# A minibinder at the surface of a bacterial cytidylyltransferase

The surface to picture is a long loop, studded with prolines, leucines and alanines and flanked by helices that mix nonpolar and charged side chains. It belongs to our target, bacterial 3-deoxy-manno-octulosonate cytidylyltransferase, and a 67-residue minibinder covered it with two helices.

Here is the target: MPATLAVIPARHASSRLPAKPLALIAGRPMVEWVLRRTEASGVFDRVVVATDHQEIADLVNQLGGQAVMTSADCQTGTDRVADAARQFPEAEIVANVQGDQPFVETEMLRALVAPYLAGETPDMTTVATRFGTQDQFEGPSAVKVIRDARRRALYFSRSVIPHGSKYDSGHSLHHLGLYAFRAEFLQSFCKMPQTPLELCESLEQLRCLENGNSIYVSEVARPVIEVNTAAELEQANQIAEQERLTPNG

And here is the starting binder: RPLTEKERRKLKLKAARSHLKAFLAYVKANPGDKEMKKIFKIYLKRVRAEFAGDDDADDDDLNFDLD

Computed backbone of the complex, before any changes:
């Protein structure tokens, strides 16, 4: 079984929600939610929080987790994940577990690594779910992915693909922004220059496809909230209270 | 080694204060954003309620004033 590392990128700076990893949801810091749920999944041999800010690292370490300091020069969350992964050369598979998804579920994390555990060797994996409405499907903030018969991504777009399709046709899925990588590919990926379709769509994963590399897309039951704004932080607090969610798995 | 309840609450309080300082600074820098100010007030009430009656926390620990 390949050694698997989960990396939770947690930068301090956020343009829309300052000091986001430290924000409380039902009395617990957001970074604690992601850390504990990722640990409780049982999917990974090691889980680390990668941050450029000592206060976040200290919090994680004091909670009994493992923090690693990463370069302030990291431009993206993926760069931060790659920087952290270099400190764990034994890891063969590296997952980018988003620090802004406090209610991340075991099903999503299992689906993310399942192709590797089954002996598949895609360069990257990701997850997608069904669209709920035609309006969601047509919206430019929703990323559409279409796959071949072997569940490899053919393309990702903010436009409706394929042409003329309906949200429930079965051809197109709602991409969710979690990824896993073969460890060597992650390092190469971060050194590749941005590619024309990546820039056009503002979709980082297109760099992988444009260089002829593979992305396996697993289907999962539902999305989870992403917390990027103060309004979404309040929504997350309401969800945690109403559903009595906890960071513990 | 597992944290005691008291130690865990101290960590939560430290995180809450740090986040509230950053959040308040953002609100003060964006005085025309009334929605952000409204949400800050709601969030501050949630944090104060979390630590209400805690002997190790006093009013000064969570004193964030929007004027």
């Amino acid at each position: 079984m390949p050694a698997t590392l989960a990396v939770i990128p947690a930068r301090h700076a956020s343009s829309r929600l300052p000091a986001k990893p430290l924000a409380l949801i039902a009395g617990r810091p957001m970074v604690e939610w992601v850390l504990r749920r990722t640990e409780a999944s049982g999917v990974f041999d090691r889980v680390v929080v990668a941050t450029d800010h000592q206060e976040i690292a200290d919090l994680v370490n004091q909670l009994g987790g493992q923090a690693v300091m990463t370069s302030a020069d990291c431009q993206t969350g993926t760069d931060r994940v790659a920087d952290a992964a270099r400190q764990f050369p034994e890891a063969e598979i590296v997952a980018n577990v988003q620090g802004d998804q406090p209610f991340v579920e075991t099903e999503m994390l299992r689906a993310l690594v399942a192709p590797y555990l089954a002996g598949e060797t895609p360069d990257m994996t990701t997850v997608a779910t069904r669209f709920g409405t035609q309006d969601q499907f047509e919206g430019p903030s929703a990323v559409k992915v279409i796959r071949d018969a072997r569940r490899r991504a053919l393309y990702f777009s903010r436009s409706v693909i394929p042409h003329g399709s309906k949200y429930d046709s079965g051809h197109s899925l709602h991409h969710l922004g979690l990824y896993a990588f073969r460890a060597e590919f992650l390092q190469s990926f971060c050194k590749m220059p941005q590619t024309p379709l990546e820039l056009c769509e503002s979709l980082e994963q297109l760099r992988c496809l444009e260089n002829g590399n593979s992305i396996y897309v697993s289907e999962v039951a539902r999305p989870v909230i992403e917390v990027n704004t103060a309004a979404e932080l309040e929504q997350a607090n309401q969800i945690a209270e109403q559903e009595r969610l906890t960071p513990n798995g | 080694r597992p944290l005691t309840e008291k130690e865990r609450r101290k960590l939560k309080l430290k995180a809450a204060r740090s986040h509230l300082k950053a959040f308040l600074a953002y609100v003060k820098a964006n005085p025309g954003d009334k929605e952000m100010k409204k949400i800050f007030k709601i969030y501050l009430k949630r944090v104060r309620a979390e630590f209400a009656g805690d002997d190790d926390a006093d009013d000064d620990d969570l004193n964030f004033d929007l004027d």

Every structure and outcome that follows is a model's prediction, plausible but untested by experiment. Each round made one substitution in the parent sequence, meaning the best design up to that point, and was judged against it.

## Along the target's loop and its flanking helices

Round 1 was Y43V, in the binder's second helix. The tyrosine had hydrogen-bonded to the backbone of target L24 and rested against target L233. Valine was predicted to impair binding severely. The model could no longer place the binder with confidence, perhaps because a short side chain without a hydroxyl could not bridge the target's loop and helix.

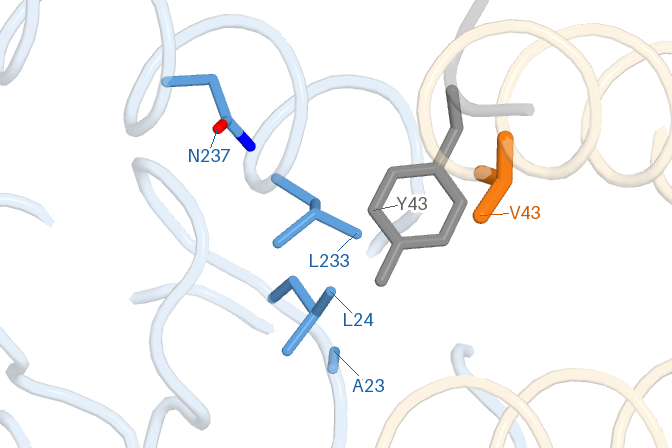
Y43V near target L24 and L233, with the old side chain in gray, the new one in orange and target residues in blue. These views use one predicted model apiece and draw its polar contacts as dashes; the text goes by what most predictions agree on, which may be fewer bonds.

Round 2 took us to the first helix with K14H, where the lysine had only grazed target E55. This substitution was predicted to diminish binding. The histidine did form a hydrogen bond to E55, so the contacts left the result unexplained.

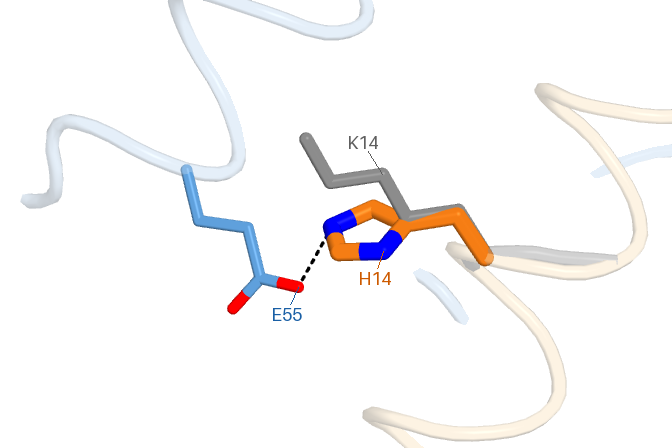
K14H beside target E55.

In round 3, E50W replaced a second-helix glutamate that lay against target G27. It was predicted to improve binding, and the variant became the parent sequence. Tryptophan kept that contact and added target L24, A26 and N237. Its broad ring probably suited this largely nonpolar stretch of loop better than a carboxylate did.

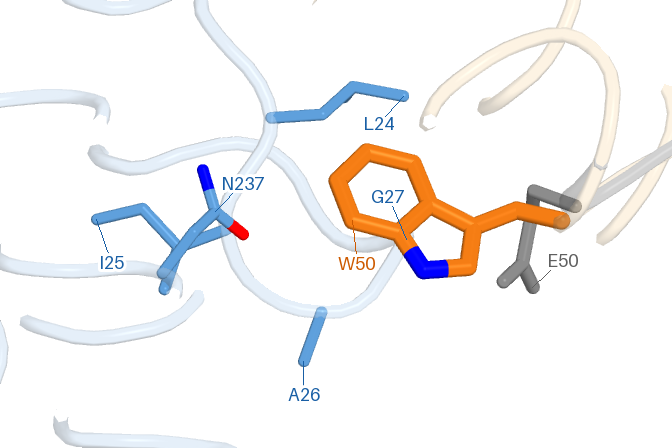
E50W with target L24, A26, G27 and N237.

Round 4 tried Y43L. In the parent sequence, the tyrosine touched target L24 and L233 and hydrogen-bonded to the L24 backbone. Binding was predicted to be greatly impaired. Leucine still reached L233 but lost both links to L24. Taken with valine, this suggested that hydrophobicity alone fell short here, and that tyrosine's ring, its hydroxyl or both mattered.

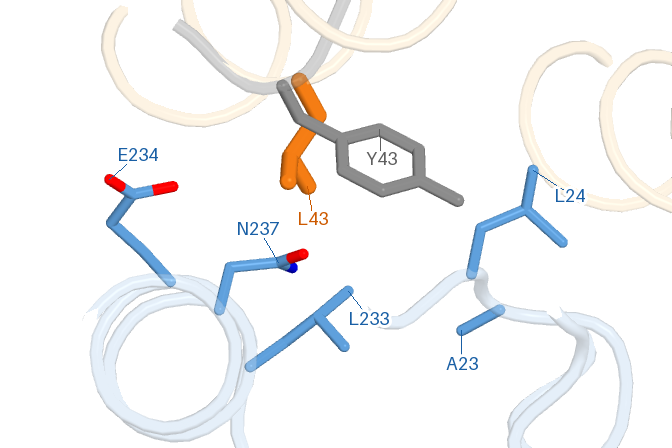
Y43L among target A23, L24 and L233.

Round 5, W50S, exchanged the tryptophan covering target L24, A26, G27 and N237 for serine. The swap was predicted to diminish binding. Serine merely brushed G27. Elsewhere, binder A15 lost its contact with target L22, and binder V47 took over from binder F51 against target L24. The likely cost was the surface that the large ring had covered.

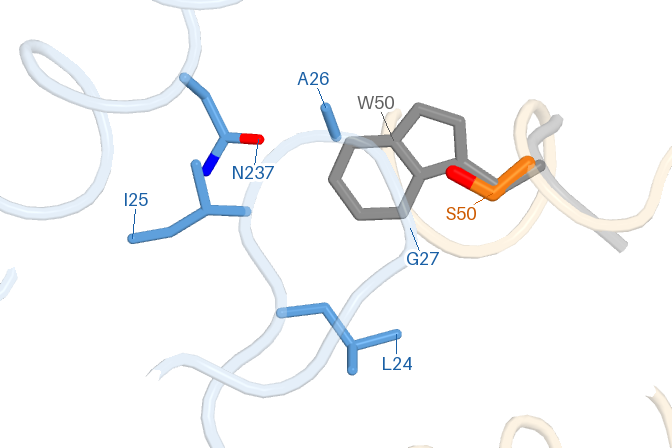
W50S alongside target residues L24 to G27 and N237.

With round 6 came R46L, also in the second helix. The arginine had formed salt bridges with target E234 and E241 while leaning on target N237. The prediction was sharply impaired binding. No reliable placement of the binder emerged, plausibly because a shorter, neutral side chain had nothing to offer the two acidic residues.

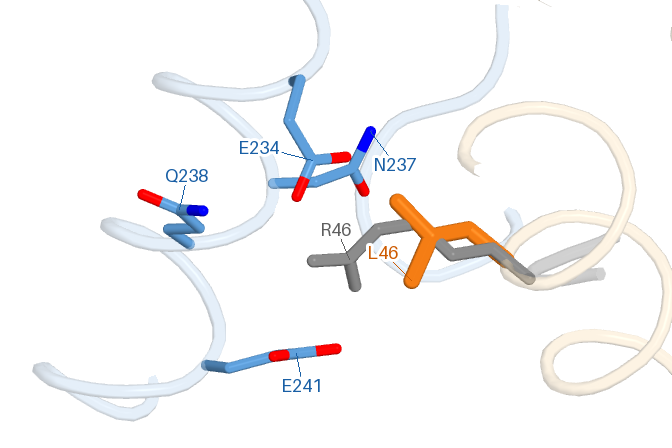
R46L, laid onto the earlier design's pose, with target E234, N237 and E241.

Round 7 made A15G in the first helix, where the alanine's methyl group sat against target L22. Glycine was predicted to impair binding. It made only glancing contact with target L22 and E55, although binder L11 picked up target L59 and binder V47 picked up target L24. Removing the methyl may have loosened the fit, and glycine also tends to destabilize helices.

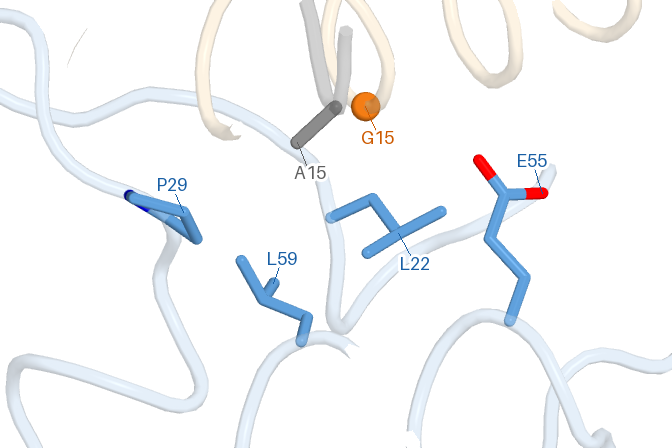
A15G facing target L22, E55 and L59.

## Around the target's R16 and R28

In round 8, M36T changed a second-helix methionine that rested on target A230. This was predicted to boost binding, so T36 joined W50 in the parent sequence. Yet threonine hardly reached A230, and the contacts gave no clear reason for the gain. Possibly a small polar residue cost less here than a long, flexible one.

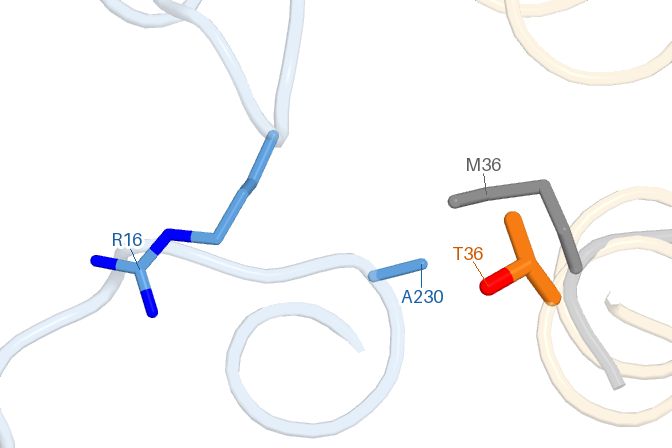
M36T near target R16 and A230.

Round 9 was K12Y, at a first-helix lysine that lay along target R28. Tyrosine was predicted to improve binding and was carried forward with T36 and W50. It hydrogen-bonded to target R28 and E32, and nestled against both as well as target P29 and L63. I would read this as two possible benefits: a positive charge was removed from beside an arginine, and a ring with a polar tip fitted a chemically mixed patch.

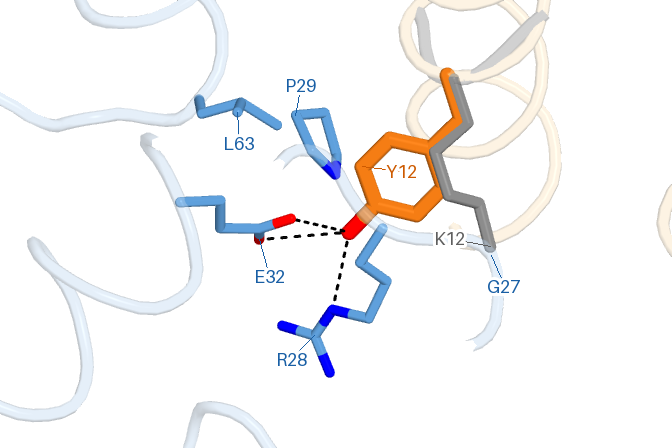
K12Y among target R28, P29, E32 and L63.

## The target's polar helix faces and neighboring loop

Round 10 tested S18A, at a first-helix serine hydrogen-bonded to target E55. Predicted binding was essentially unchanged, and the parent sequence stayed. Alanine only skimmed target L22 and E55, while binder R8 gained a salt bridge to target E32 and came close to the like charge of target R36. Either the serine's bond was worth little, or these shifts offset its loss.

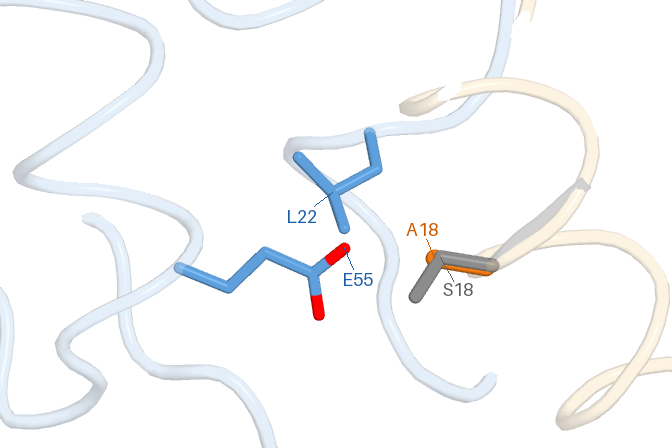
S18A beside target L22 and E55.

Round 11, W50Y, put a different aromatic residue where tryptophan met target L24, A26, G27 and N237. Binding was predicted to hold steady, and W50 was retained. Tyrosine lay against G27 alone, as glutamate had, so the contacts did not explain why it matched tryptophan. Across the four residues tried, an aromatic ring seemed to be the useful feature.

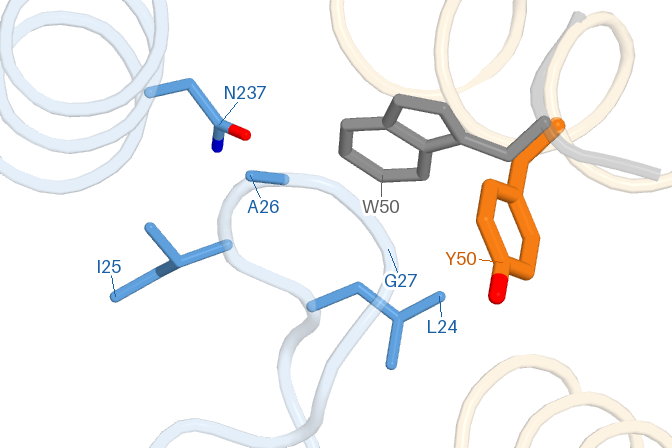
W50Y with target L24, A26, G27 and N237.

In round 12, A22V enlarged a first-helix alanine that touched target P18. The model predicted no real difference in binding, leaving the parent sequence in place. Valine met the same proline, and its extra bulk apparently found nothing more to do.

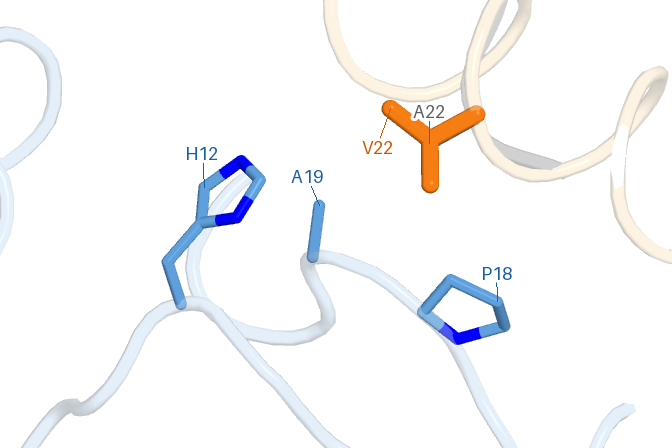
A22V near target H12, P18 and A19.

Round 13 brought L11R, where the first-helix leucine leaned on target Q62 and L63. It was predicted neither to boost nor to diminish binding, and was not kept. Arginine lay against target L59 and Q62 and hydrogen-bonded to the latter, which may have balanced the lost contact with L63.

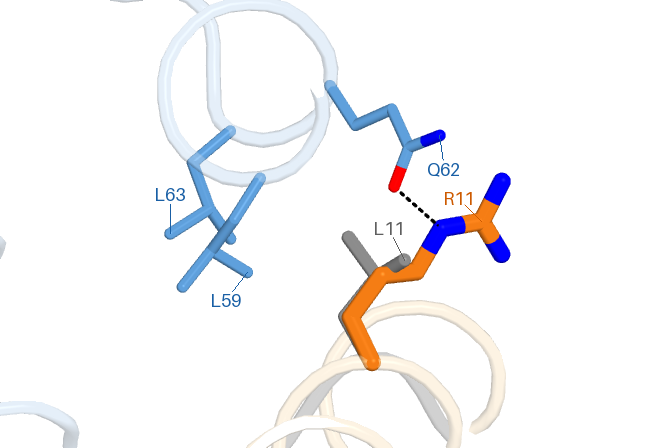
L11R alongside target L59, Q62 and L63.

Round 14 was I42T, at a second-helix isoleucine that scarcely reached target E234. Predicted binding stayed level, and isoleucine remained. Threonine's contact with E234 was just as marginal, suggesting that neither side chain contributed much to the interface.

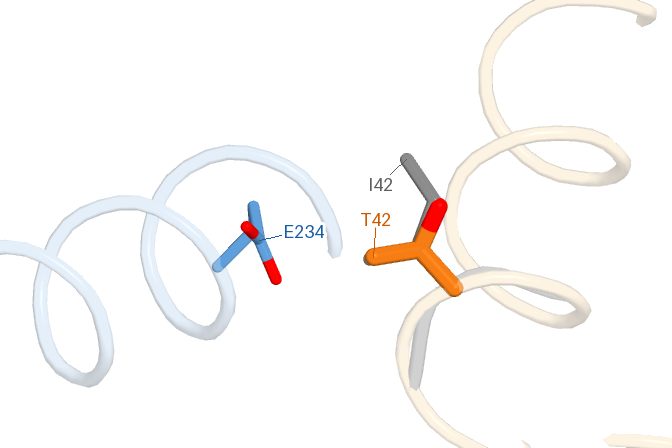
I42T beside target E234.

Round 15 returned to the binder alanine resting on target P18, this time with A22Y. Binding was predicted to be about the same, so the parent sequence stood. Tyrosine spread across target H12, P18 and A19, but the wider contact brought no evident reward. Considering valine too, this position seemed tolerant of size.

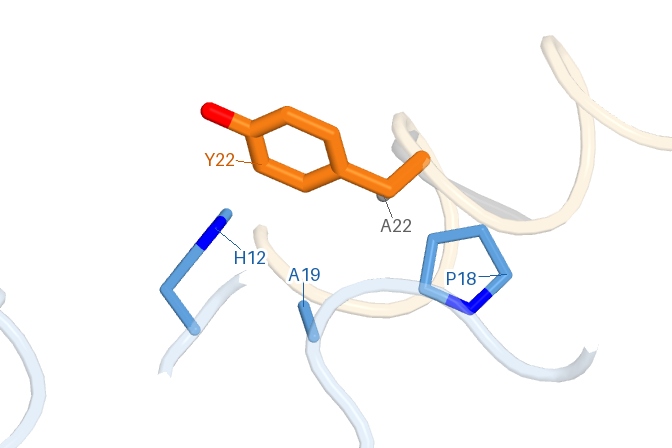
A22Y with target H12, P18 and A19.

In round 16, S18E replaced the binder serine that hydrogen-bonded to target E55. The substitution had little predicted effect on binding and was not adopted. Glutamate settled against target L22 and E55, bringing two negative charges together. The added packing may have offset the repulsion or, as alanine also suggested, the position may simply have been permissive.

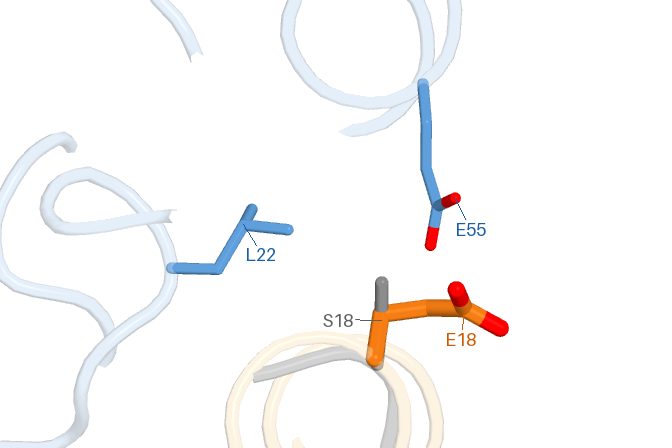
S18E facing target L22 and E55.

## The interface as a whole

The best design of the series was K12Y+M36T+E50W, a combination predicted to improve binding greatly over the start.

Here is its sequence: RPLTEKERRKLYLKAARSHLKAFLAYVKANPGDKETKKIFKIYLKRVRAWFAGDDDADDDDLNFDLD

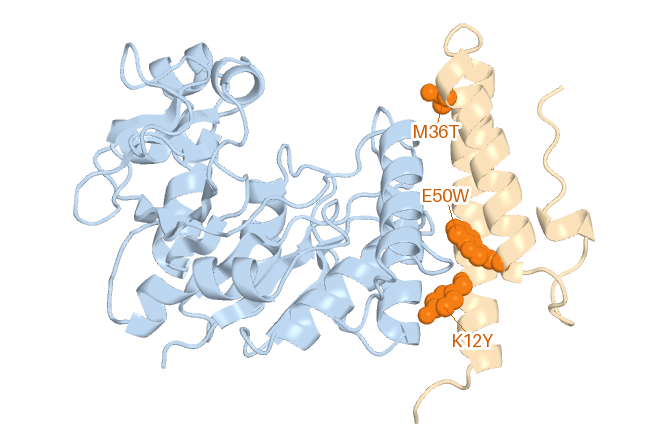
The whole final complex, with the target in pale blue, the binder in pale orange and the side chains of K12Y+M36T+E50W as orange spheres.

So what did this target want from a binder? Above all, the predictions favored tyrosine at binder position 43, reaching the backbone of target L24, and arginine at binder position 46, pairing with target E234 and E241. They also favored an aromatic residue at binder position 50, over the loop around target G27, and tyrosine at binder position 12, against target R28 and E32. Threonine was preferred to methionine at binder position 36, for unclear reasons.

Binder H19, F23, Y26 and I39 also contacted the target but were never varied, while binder positions 11, 18, 22 and 42 tolerated the substitutions tried. On the binder, the predictions argued against valine or leucine at 43, leucine at 46, serine or glutamate at 50, glycine at 15 and histidine at 14. Overall, they favored aromatic rings along the target's loop and a positive charge facing its pair of helical glutamates.